# Covering a Greasy Helical Face: A Nanobody Against an Aryl-Sulfate Sulfotransferase

The target is an aryl-sulfate sulfotransferase from *Undibacter mobilis*, and the sequence used here may be one domain of it. The site is built mostly from helices, and much of what it shows a binder is greasy: F25, V35, V64, L71, V72 and L75, with the aromatic rings of Y67 and Y68 among them. A few charged side chains, D31, R37 and R76, are scattered through this surface. The chemical problem is to cover the grease snugly while coming to terms with the charges.

Everything below, structures and outcomes alike, was computed; no binding was measured.

Target sequence: MNSAITKRSVLINGHKTSISLEDMFWHALKDIAAVQRVSATALLVQINQTRGATNLSSAVRQFVMAYYINLVSDLRKSLTPGARAA

The binder is a nanobody, a single antibody domain that usually meets its target through three loops, CDR1, CDR2 and CDR3. Residues are numbered sequentially along the chain, not by an antibody scheme.

Starting nanobody sequence: QVQLVESGGGLVQAGGSLRLSCAASGRTSSILIMGWFRQAPGKEREFVAAIIYTLGTTYYADSVKGRFTISRDNAKNTVYLQMNSLKPEDTAVYYCAAVAMGYDDDDDVPYRNYWGQGTQVTVSS

Modelled complex:
Amino acid sequence: MNSAITKRSVLINGHKTSISLEDMFWHALKDIAAVQRVSATALLVQINQTRGATNLSSAVRQFVMAYYINLVSDLRKSLTPGARAA
Amino acid sequence: QVQLVESGGGLVQAGGSLRLSCAASGRTSSILIMGWFRQAPGKEREFVAAIIYTLGTTYYADSVKGRFTISRDNAKNTVYLQMNSLKPEDTAVYYCAAVAMGYDDDDDVPYRNYWGQGTQVTVSS
């Protein structure tokens, strides 16, 4: 079930830009940034640098989904009682 | 930092249904993924299902697709496994698992895994 899309203003390389994301993707981006010990803005800068022709909102969704696909893959392979993920 | 407690296991006839619950407590805001694994006697533990906490996206083992459903409540503290059309081969101890942010400064790991104690599911023919 889809969440409402929220338009947000973000600062990327000194320029205000608009990003339209469902609240769930925005919160997931913040969680990933927290795990990586960077700000959400810093993570957006990284995503923006690598997106090519894809619009930023779509690039963020793709990044978030790829991140979790890989994390679930790791969970499926090697989680044992007491073991650390990654 | 995160504790997981399973409930809802038991004995059920083949073709029946059972609903497992996993209640999380502690630093639940750090949880990224919750899921279920199972281990039958004499077999290796196998993945059953997972849910991405913030996105609600679900993943299933091929052996349970179409029969089992993982879900979470809106408060993000409890995850369920609805098991329908149960077969004797579903008999196992079912373990709840969580992957959480591991940002304790002492060990530099990005993630920590937590496991529940397990709950027995027995499907009779």
């Amino acid at each position: 079930m889809n969440s409402a899309i929220t338009k947000r203003s973000v600062l990327i390389n000194g320029h205000k830009t608009s990003i339209s994301l469902e609240d769930m993707f925005w919160h997931a981006l913040k969680d990933i940034a927290a795990v990586q010990r960077v700000s959400a803005t810093a993570l957006l800068v990284q995503i923006n640098q690598t997106r090519g022709a894809t619009n930023l909102s779509s690039a963020v969704r793709q990044f978030v989904m790829a991140y979790y696909i890989n994390l679930v893959s790791d969970l499926r392979k090697s989680l044992t009682p007491g073991a650390r993920a990654a | 930092q995160v504790q997981l407690v399973e409930s809802g296991g038991g004995l059920v006839q083949a073709g029946g249904s059972l609903r497992l619950s996993c209640a999380a407590s502690g630093r639940t805001s750090s949880i990224l993924i919750m899921g279920w694994f199972r281990q039958a006697p004499g077999k290796e533990r196998e993945f059953v299902a997972a849910i991405i906490y913030t996105l609600g996206t679900t993943y299933y083992a091929d052996s349970v697709k179409g029969r089992f459903t993982i879900s979470r409540d809106n408060a993000k503290n409890t995850v369920y496994l609805q098991m329908n059309s149960l077969k004797p081969e579903d008999t196992a101890v079912y373990y709840c698992a969580a992957v959480a942010m591991g940002y304790d400064d002492d060990d530099d790991v990005p993630y920590r895994n937590y496991w529940g104690q397990g709950t027995q599911v027995t499907v009779s023919s």

In the starting model, CDR1 placed L32 against the target's D31 and L71, and I33 against Y68, L71 and V72. In CDR2, I52 lay on the target's Y68, T54 on A28, and L55 in a pocket lined by M24, F25, A28, V64 and Y68, while Y59 covered V72. In CDR3, V99 met the target's L75, M101 sat against D31, A34 and V35, and D105 formed a salt bridge with R37. Y111 rested on V35, Y67 and L71 and hydrogen-bonded to Y67. From the framework, F37, R45 and F47 reached L75, P81 and R76 of the target.

Each variant below was compared with the baseline, meaning the best design up to that point.

## 1. M101→Y

This mutation replaced a flexible CDR3 side chain with an aromatic one. It was predicted to destabilize the complex, so the starting design remained the baseline. M101 had touched the target's D31, A34 and V35; Y101 kept A34 and V35 but lost D31. Nearby, the binder's Y103 gained a hydrogen bond to the backbone of V35, while Y111 lost its contacts with V35 and Y67, including the hydrogen bond. A plausible inference is that the bulkier ring fitted this spot less well than the slim methionine.

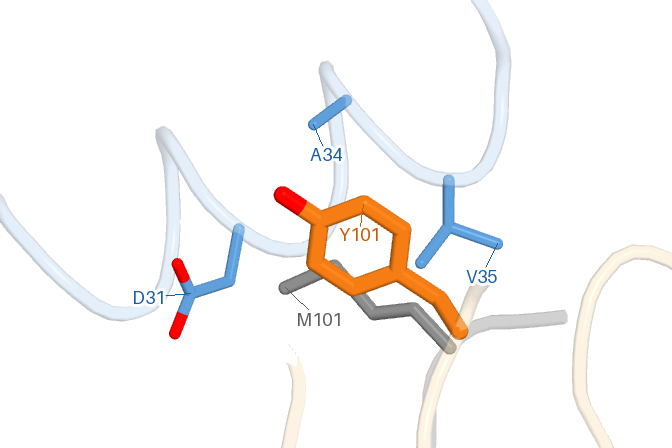
Close-up of M101→Y, with the old side chain in gray, the new one in orange and the target's D31, A34 and V35 in blue. Here and below, any dashes link polar atoms that lie close in one sampled model; the text follows the consensus of the predictions, so the two can differ.

## 2. I33→Y and Y111→I

One mutation put an aromatic ring in CDR1, and the other removed one from CDR3. Together they made the variant far less likely to bind, by the model, and the baseline stood. Before the change, I33 covered the target's Y68, L71 and V72, and Y111 covered V35, Y67 and L71 while hydrogen-bonding to Y67. The model found no trustworthy placement for the variant, so there were no new contacts to compare. Nor can the drop be assigned to either mutation alone.

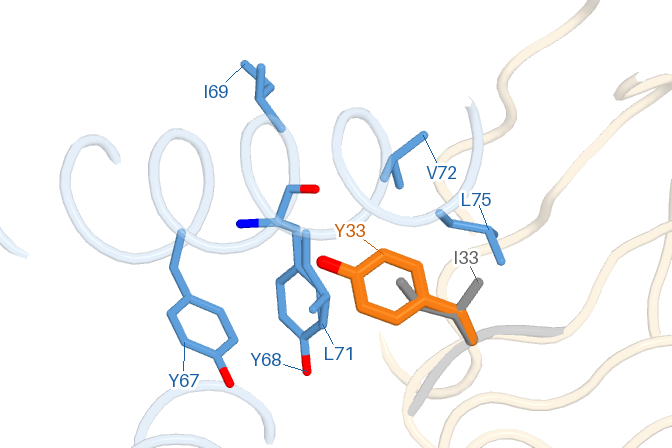
Close-up of I33→Y, laid onto the earlier design's pose, with the target's Y67, Y68, I69, L71, V72 and L75.

## 3. D104→W

Here a small, negatively charged CDR3 residue became a large aromatic one. Predicted affinity fell, and the baseline did not change. Both D104 and W104 only grazed the target's R37, and the one gain was elsewhere, where the binder's T54 came to rest on H27. These contacts do not account for the fall. What they do show is that a large side chain is no help by itself if it finds little to cover.

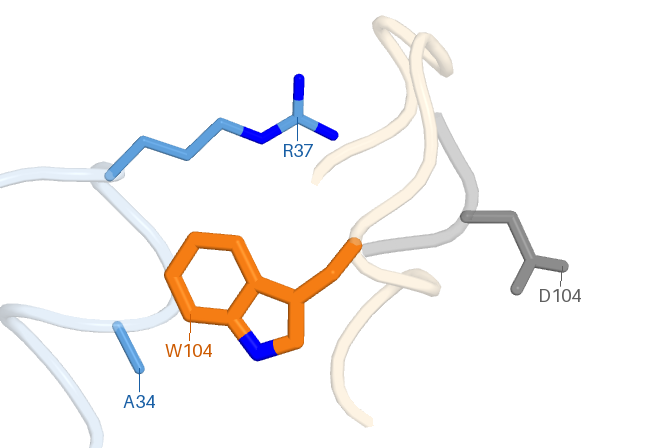
Close-up of D104→W, with the old binder laid onto the new pose and the target's A34 and R37 shown.

## 4. M101→W

This variant returned to position 101 with a still larger ring. The mutation was predicted to be highly damaging, and the starting design stayed the baseline. W101 kept the target's A34 and V35 but, like tyrosine before it, lost D31. There were gains elsewhere: the binder's F37 reached R76, and T54 touched H27 and hydrogen-bonded to D31. They did not rescue the prediction. As with Y101, the likeliest inference is one of size, with a bulky ring suiting this spot poorly.

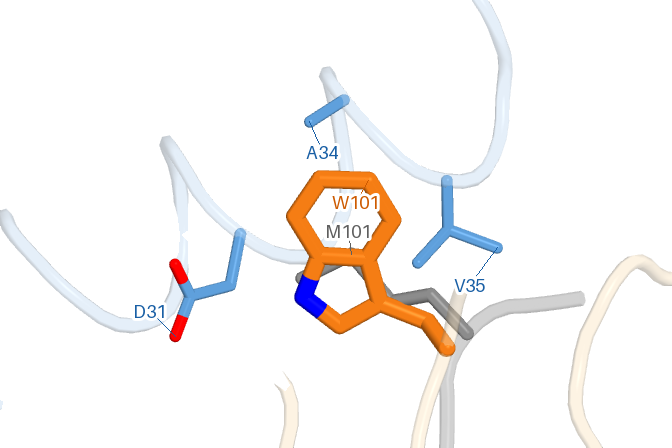
Close-up of M101→W, with the target's D31, A34 and V35.

## 5. I33→M and Y111→F

Both replacements stayed hydrophobic: a longer, more flexible chain in CDR1, and in CDR3 a ring lacking only tyrosine's hydroxyl. The pair was nonetheless predicted to be strongly deleterious, and the baseline held. I33 had covered the target's Y68, L71 and V72, and Y111 had both packed against Y67 and hydrogen-bonded to it. Phenylalanine cannot make that side-chain hydrogen bond, which may have contributed. No reliable pose emerged, however, and the two effects cannot be separated.

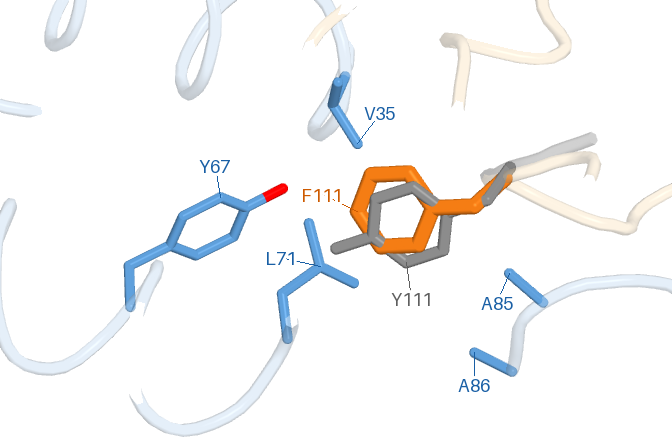
Close-up of Y111→F, laid onto the earlier design's pose, with the target's V35, Y67, L71, A85 and A86.

## 6. T54→R

This mutation exchanged a short, neutral CDR2 side chain for a long, positively charged one. It was predicted to be advantageous, and the variant became the new baseline. T54 had touched only the target's A28. R54 kept that contact, added H27 and formed a salt bridge with D31. There was a cost next door, where L55 lost its contacts with A28, V64 and Y68. The natural inference is that pairing opposite charges at D31 outweighed the lost hydrophobic contact.

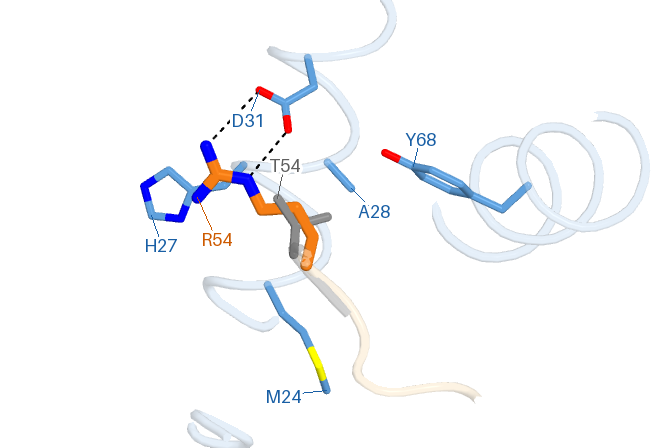
Close-up of T54→R, with the target's M24, H27, A28, D31 and Y68.

## 7. D107→G

At position 107 in CDR3, an acidic side chain was removed altogether. The change was predicted to be neutral, and the baseline, now carrying R54, was kept. D107 had no lasting contact with the target, and G107 merely brushed R37. With so little at stake in the interface, a flat result is what one would expect.

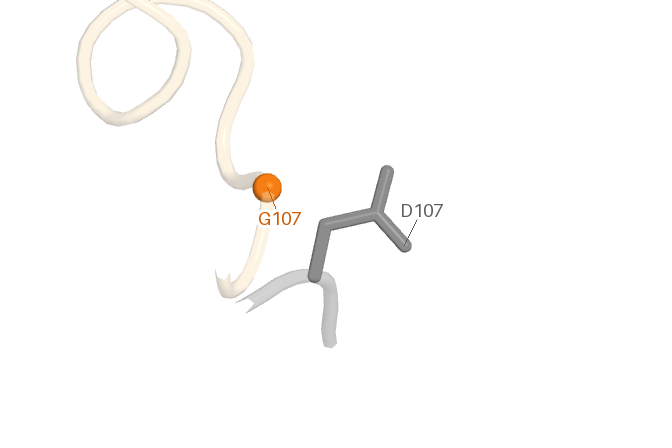
Close-up of D107→G, where no target residue is close enough to be drawn.

## 8. T57→I

Next, a small polar residue in CDR2 gave way to a larger, greasy one. The model tolerated the swap but saw no real advantage, so the baseline was unchanged. T57 had only skimmed the target's M65, whereas I57 settled firmly against it. Elsewhere, the backbone of the binder's D104 hydrogen-bonded to R37, and Y111 touched G82. The contacts alone would have suggested a gain; they do not explain why none was predicted.

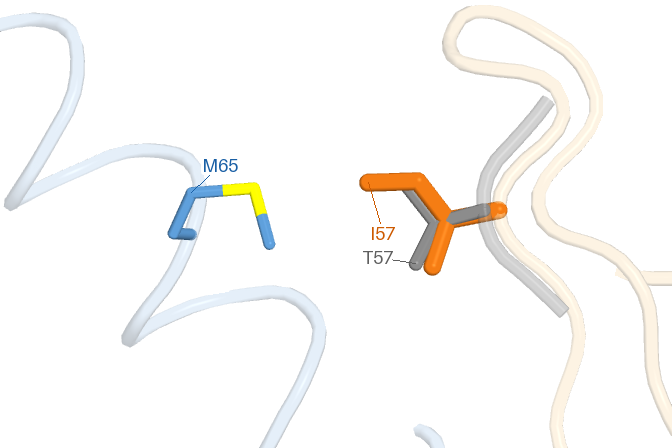
Close-up of T57→I, with the target's M65.

## 9. I33→V and M101→Y

This variant trimmed I33 slightly and again placed tyrosine at 101. It was less likely to bind, by the model, and the baseline remained in place. V33 preserved every contact I33 had made, with the target's Y68, L71 and V72. Y101 kept V35 and added A34, yet the binder's Y111 lost its packing against Y67. The earlier single mutation to Y101 had also fared worse, so that ring is a reasonable suspect, though this pair does not isolate it.

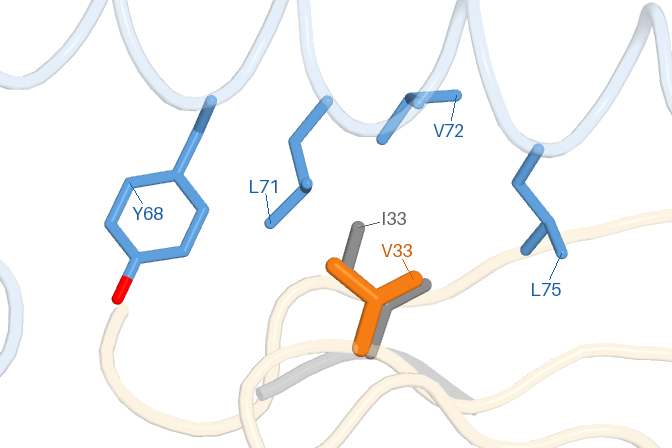
Close-up of I33→V, with the target's Y68, L71, V72 and L75.

## 10. R54→S and V99→T

Two mutations shortened the CDR2 arginine to serine and made a CDR3 valine more polar. Predicted affinity declined, and R54 and V99 both stayed in the baseline. S54 held on to the target's A28 but lost H27 and the salt bridge with D31. T99 moved from L75 to L71, and the binder's L55 recovered V64. Losing the charge pair is a likely contributor, but V99→T changed at the same time and may share the blame.

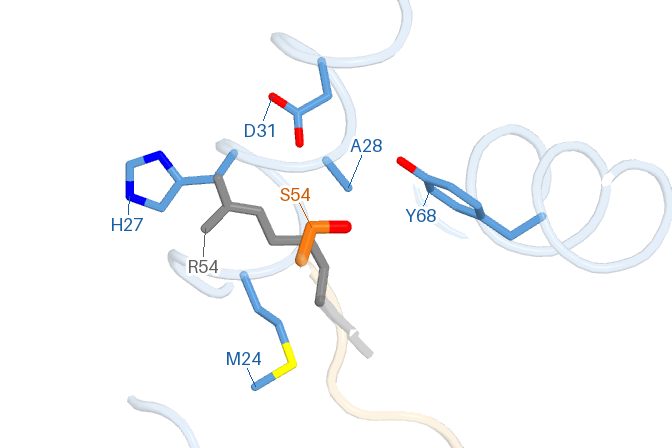
Close-up of R54→S, with the target's M24, H27, A28, D31 and Y68.

## 11. L55→Y and Y59→F

Both mutations were in CDR2: one gave L55 a polar-tipped ring, and the other took the hydroxyl from Y59. Together they were predicted to destabilize the complex badly, leaving the baseline as it was. L55 had sat on the target's M24 and F25. Y55 kept M24, gained A28 and hydrogen-bonded to both D31 and the backbone of A28, while F59 kept V72 and added I69. The whole pose shifted, though, and the binder's R54 lost its packing against H27 and A28. A larger residue at 55 may have displaced its neighbor, although neither mutation was tested alone.

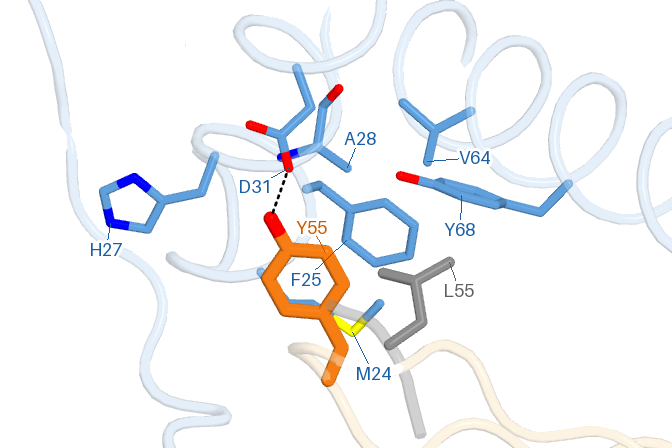
Close-up of L55→Y, with the target's M24, F25, H27, A28, D31, V64 and Y68.

## 12. L32→I and Y111→L

This pair reshaped one greasy side chain in CDR1 and replaced the CDR3 tyrosine with another. Predicted affinity dropped sharply, and the baseline was retained. L32 had rested on the target's D31; I32 did little more than graze L71. L111 kept V35 and L71 but lost Y67 and its hydrogen bond. The binder's I33 also came away from Y68 and V72. Gains by L55 on Y68, P110 on V35 and the D107 backbone, which hydrogen-bonded to R37, did not compensate. Leucine has neither the ring nor the hydroxyl of tyrosine, which may matter here, but L32→I could have contributed too.

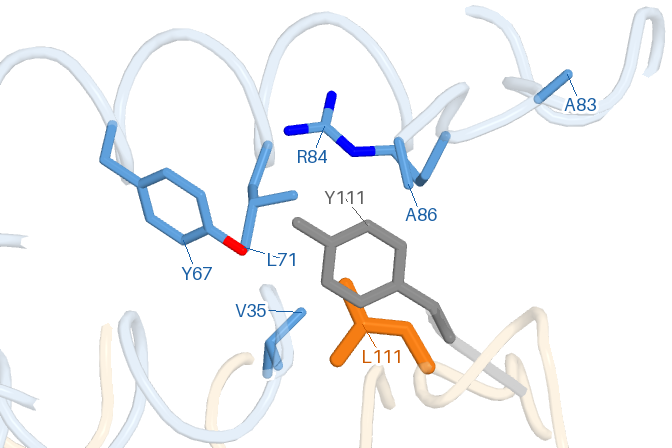
Close-up of Y111→L, with the target's V35, Y67, L71, A83, R84 and A86.

## 13. L32→F

A single mutation placed an aromatic ring at position 32 in CDR1. It was predicted to be severely damaging, and L32 stayed in the baseline. That leucine had lain against the target's D31. For F32 the model gave no dependable placement, so its contacts cannot be described. The added bulk may have been hard to accommodate, but without a pose this is only a guess.

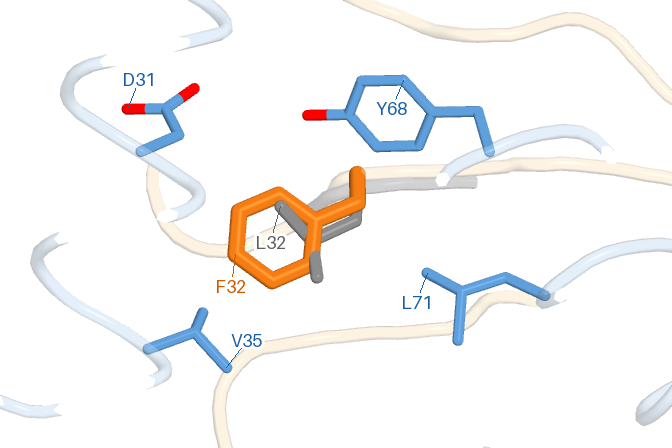
Close-up of L32→F, with the target's D31, V35, Y68 and L71.

## 14. L32→T and I52→V

Here two hydrophobic side chains were cut back, one to a small polar residue in CDR1 and the other to a slightly smaller greasy one in CDR2. The pair was predicted to stabilize the complex, and the variant became the new baseline. L32 had touched the target's D31; T32 moved to Y68. V52 stayed on Y68, just as I52 had. Around them, the binder's L55 gained V64 and Y68 and Y59 gained I69, while I33 lost Y68. Perhaps the smaller side chains let their neighbors settle more closely. The result belongs to the pair, not to either mutation.

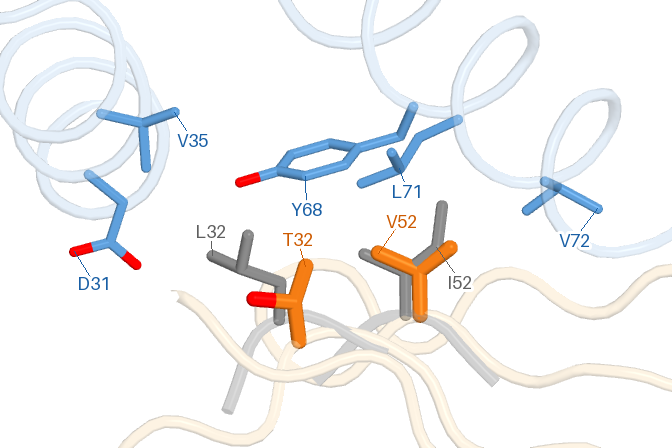
Close-up of L32→T and I52→V, with the target's D31, V35, Y68, L71 and V72.

## 15. M101→Y and Y111→F

Two neighboring CDR3 positions changed together. The combination was predicted to be deleterious, and the baseline, with T32, V52 and R54, carried on. Y101 kept the target's V35 but gave up D31. F111 still covered V35, Y67 and L71, yet the hydrogen bond to Y67 was gone. That loss follows directly from removing the hydroxyl, but Y101 was also present, so the damage cannot be divided between them.

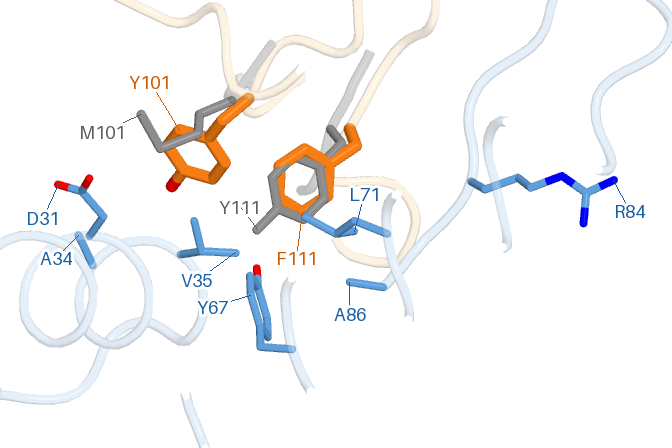
Close-up of M101→Y and Y111→F, with the target's D31, A34, V35, Y67, L71, R84 and A86.

## 16. P110→V and Y111→F

In this variant a rigid proline became valine beside the same loss of a hydroxyl. The model expected much weaker binding, and the baseline stood. P110 had made only slight contact with the target's V35, and V110 made none that lasted, though the binder's V109 took up V35 instead. F111 again kept its packing and lost the hydrogen bond to Y67. Farther off, T32 left Y68 and M101 left D31. The missing hydrogen bond is one probable factor, with the proline change a possible second.

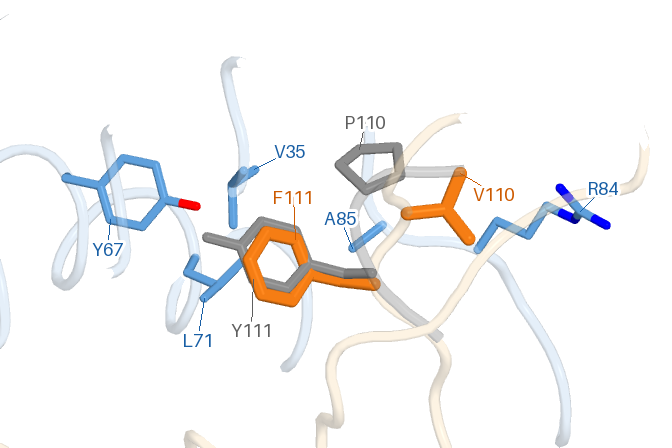
Close-up of P110→V and Y111→F, with the target's V35, Y67, L71, R84 and A85.

## 17. R54→D

This mutation reversed the charge at position 54 in CDR2. It was predicted to destabilize the complex strongly, so R54 remained in the baseline. R54 had spanned the target's H27 and A28 and paired with D31. D54 kept A28 and gained a hydrogen bond to Y68, but it put one negative charge close to another at D31. Repulsion in place of attraction is the straightforward inference.

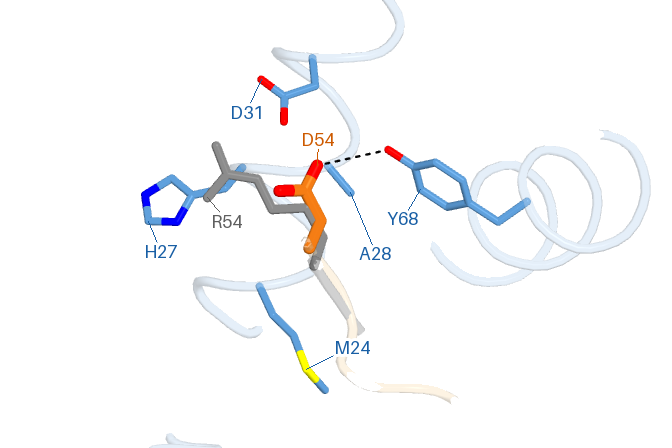
Close-up of R54→D, with the target's M24, H27, A28, D31 and Y68.

## 18. D107→N and Y111→F

One mutation neutralized an acidic CDR3 residue, and the other once more removed the hydroxyl at 111. The two together were predicted to be very harmful, and the baseline did not move. D107 had only brushed the target's R37, and N107 made no lasting contact. F111 covered V35, Y67 and L71 as before, without the hydrogen bond to Y67. Since D107→G had been neutral in an earlier baseline, the change at 111 is the stronger suspect, but not a proven one.

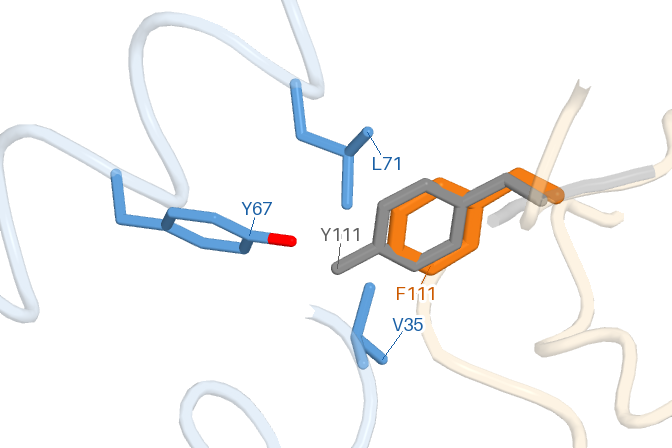
Close-up of Y111→F, with the target's V35, Y67 and L71.

## 19. V52→I

This mutation restored the original CDR2 isoleucine while leaving T32 and R54 in place. Predicted affinity fell steeply, and V52 was kept in the baseline. I52 touched the target's Y68 just as V52 had. The binder's F47 and A50 gained V72 and A97 gained L75, while Y59 lost V72. These mixed changes do not clearly explain so large a fall. The comparison does show that, with T32 present, the model preferred the smaller valine.

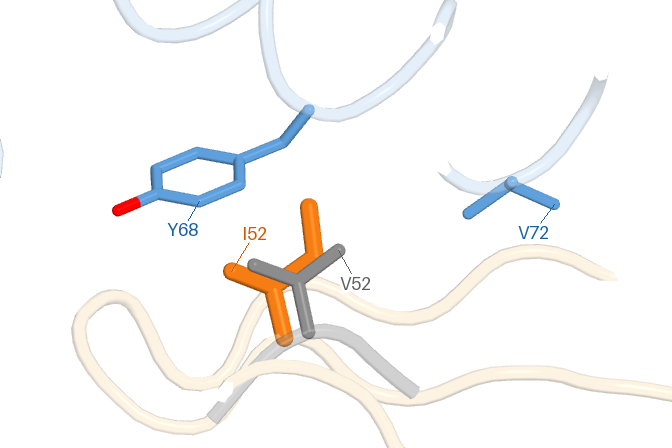
Close-up of V52→I, with the target's Y68 and V72.

## The final design

The best design overall was the baseline that came through this last comparison. It differs from the starting nanobody by L32→T, I52→V and T54→R, and it was predicted to bind far better than that start.

Final nanobody sequence: QVQLVESGGGLVQAGGSLRLSCAASGRTSSITIMGWFRQAPGKEREFVAAIVYRLGTTYYADSVKGRFTISRDNAKNTVYLQMNSLKPEDTAVYYCAAVAMGYDDDDDVPYRNYWGQGTQVTVSS

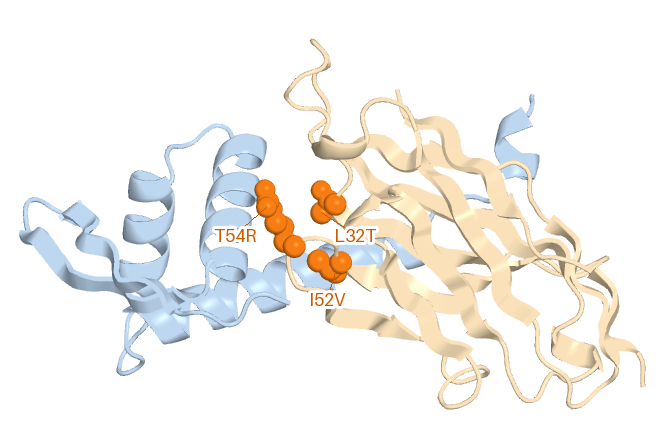
The whole final complex, with the target in pale blue, the binder in pale orange and the side chains that differ from the start as orange spheres.

## What this target wants from a binder

The predictions favor a binder that covers the greasy helical face with well-fitted hydrophobic side chains and answers the target's D31 with a positive charge. Position 54 gives the clearest lesson. Arginine, which pairs with D31, was preferred to threonine; aspartate, which repels it, was much worse; and serine also did worse, though alongside a change at 99.

Position 111 appears to need tyrosine, which both covers the target's V35, Y67 and L71 and hydrogen-bonds to Y67. Every variant with phenylalanine, leucine or isoleucine there lost ground, but always with a second mutation, so its importance is likely rather than isolated. At 101, the predictions favor slender, flexible methionine against D31 and V35. Tyrosine and tryptophan each did worse there as single mutations.

Size also seems to matter where CDR1 and CDR2 approach the target's Y68. Valine at 52 was clearly preferred to isoleucine once threonine occupied 32. Threonine at 32 was favored only together with that valine, while phenylalanine there was strongly disfavored. Leucine at 55, set among M24, F25, V64 and Y68, and isoleucine at 33, over L71 and V72, are best kept, although the evidence for both comes from paired mutations.

The things to avoid are a negative charge near D31, bulky rings at 32 and 101, and a large side chain at 104, where tryptophan found little to cover. Positions 57 and 107 look more forgiving: isoleucine at 57 and glycine at 107 made little predicted difference. New contacts alone were a poor guide, since several variants gained them and were still predicted to bind less well.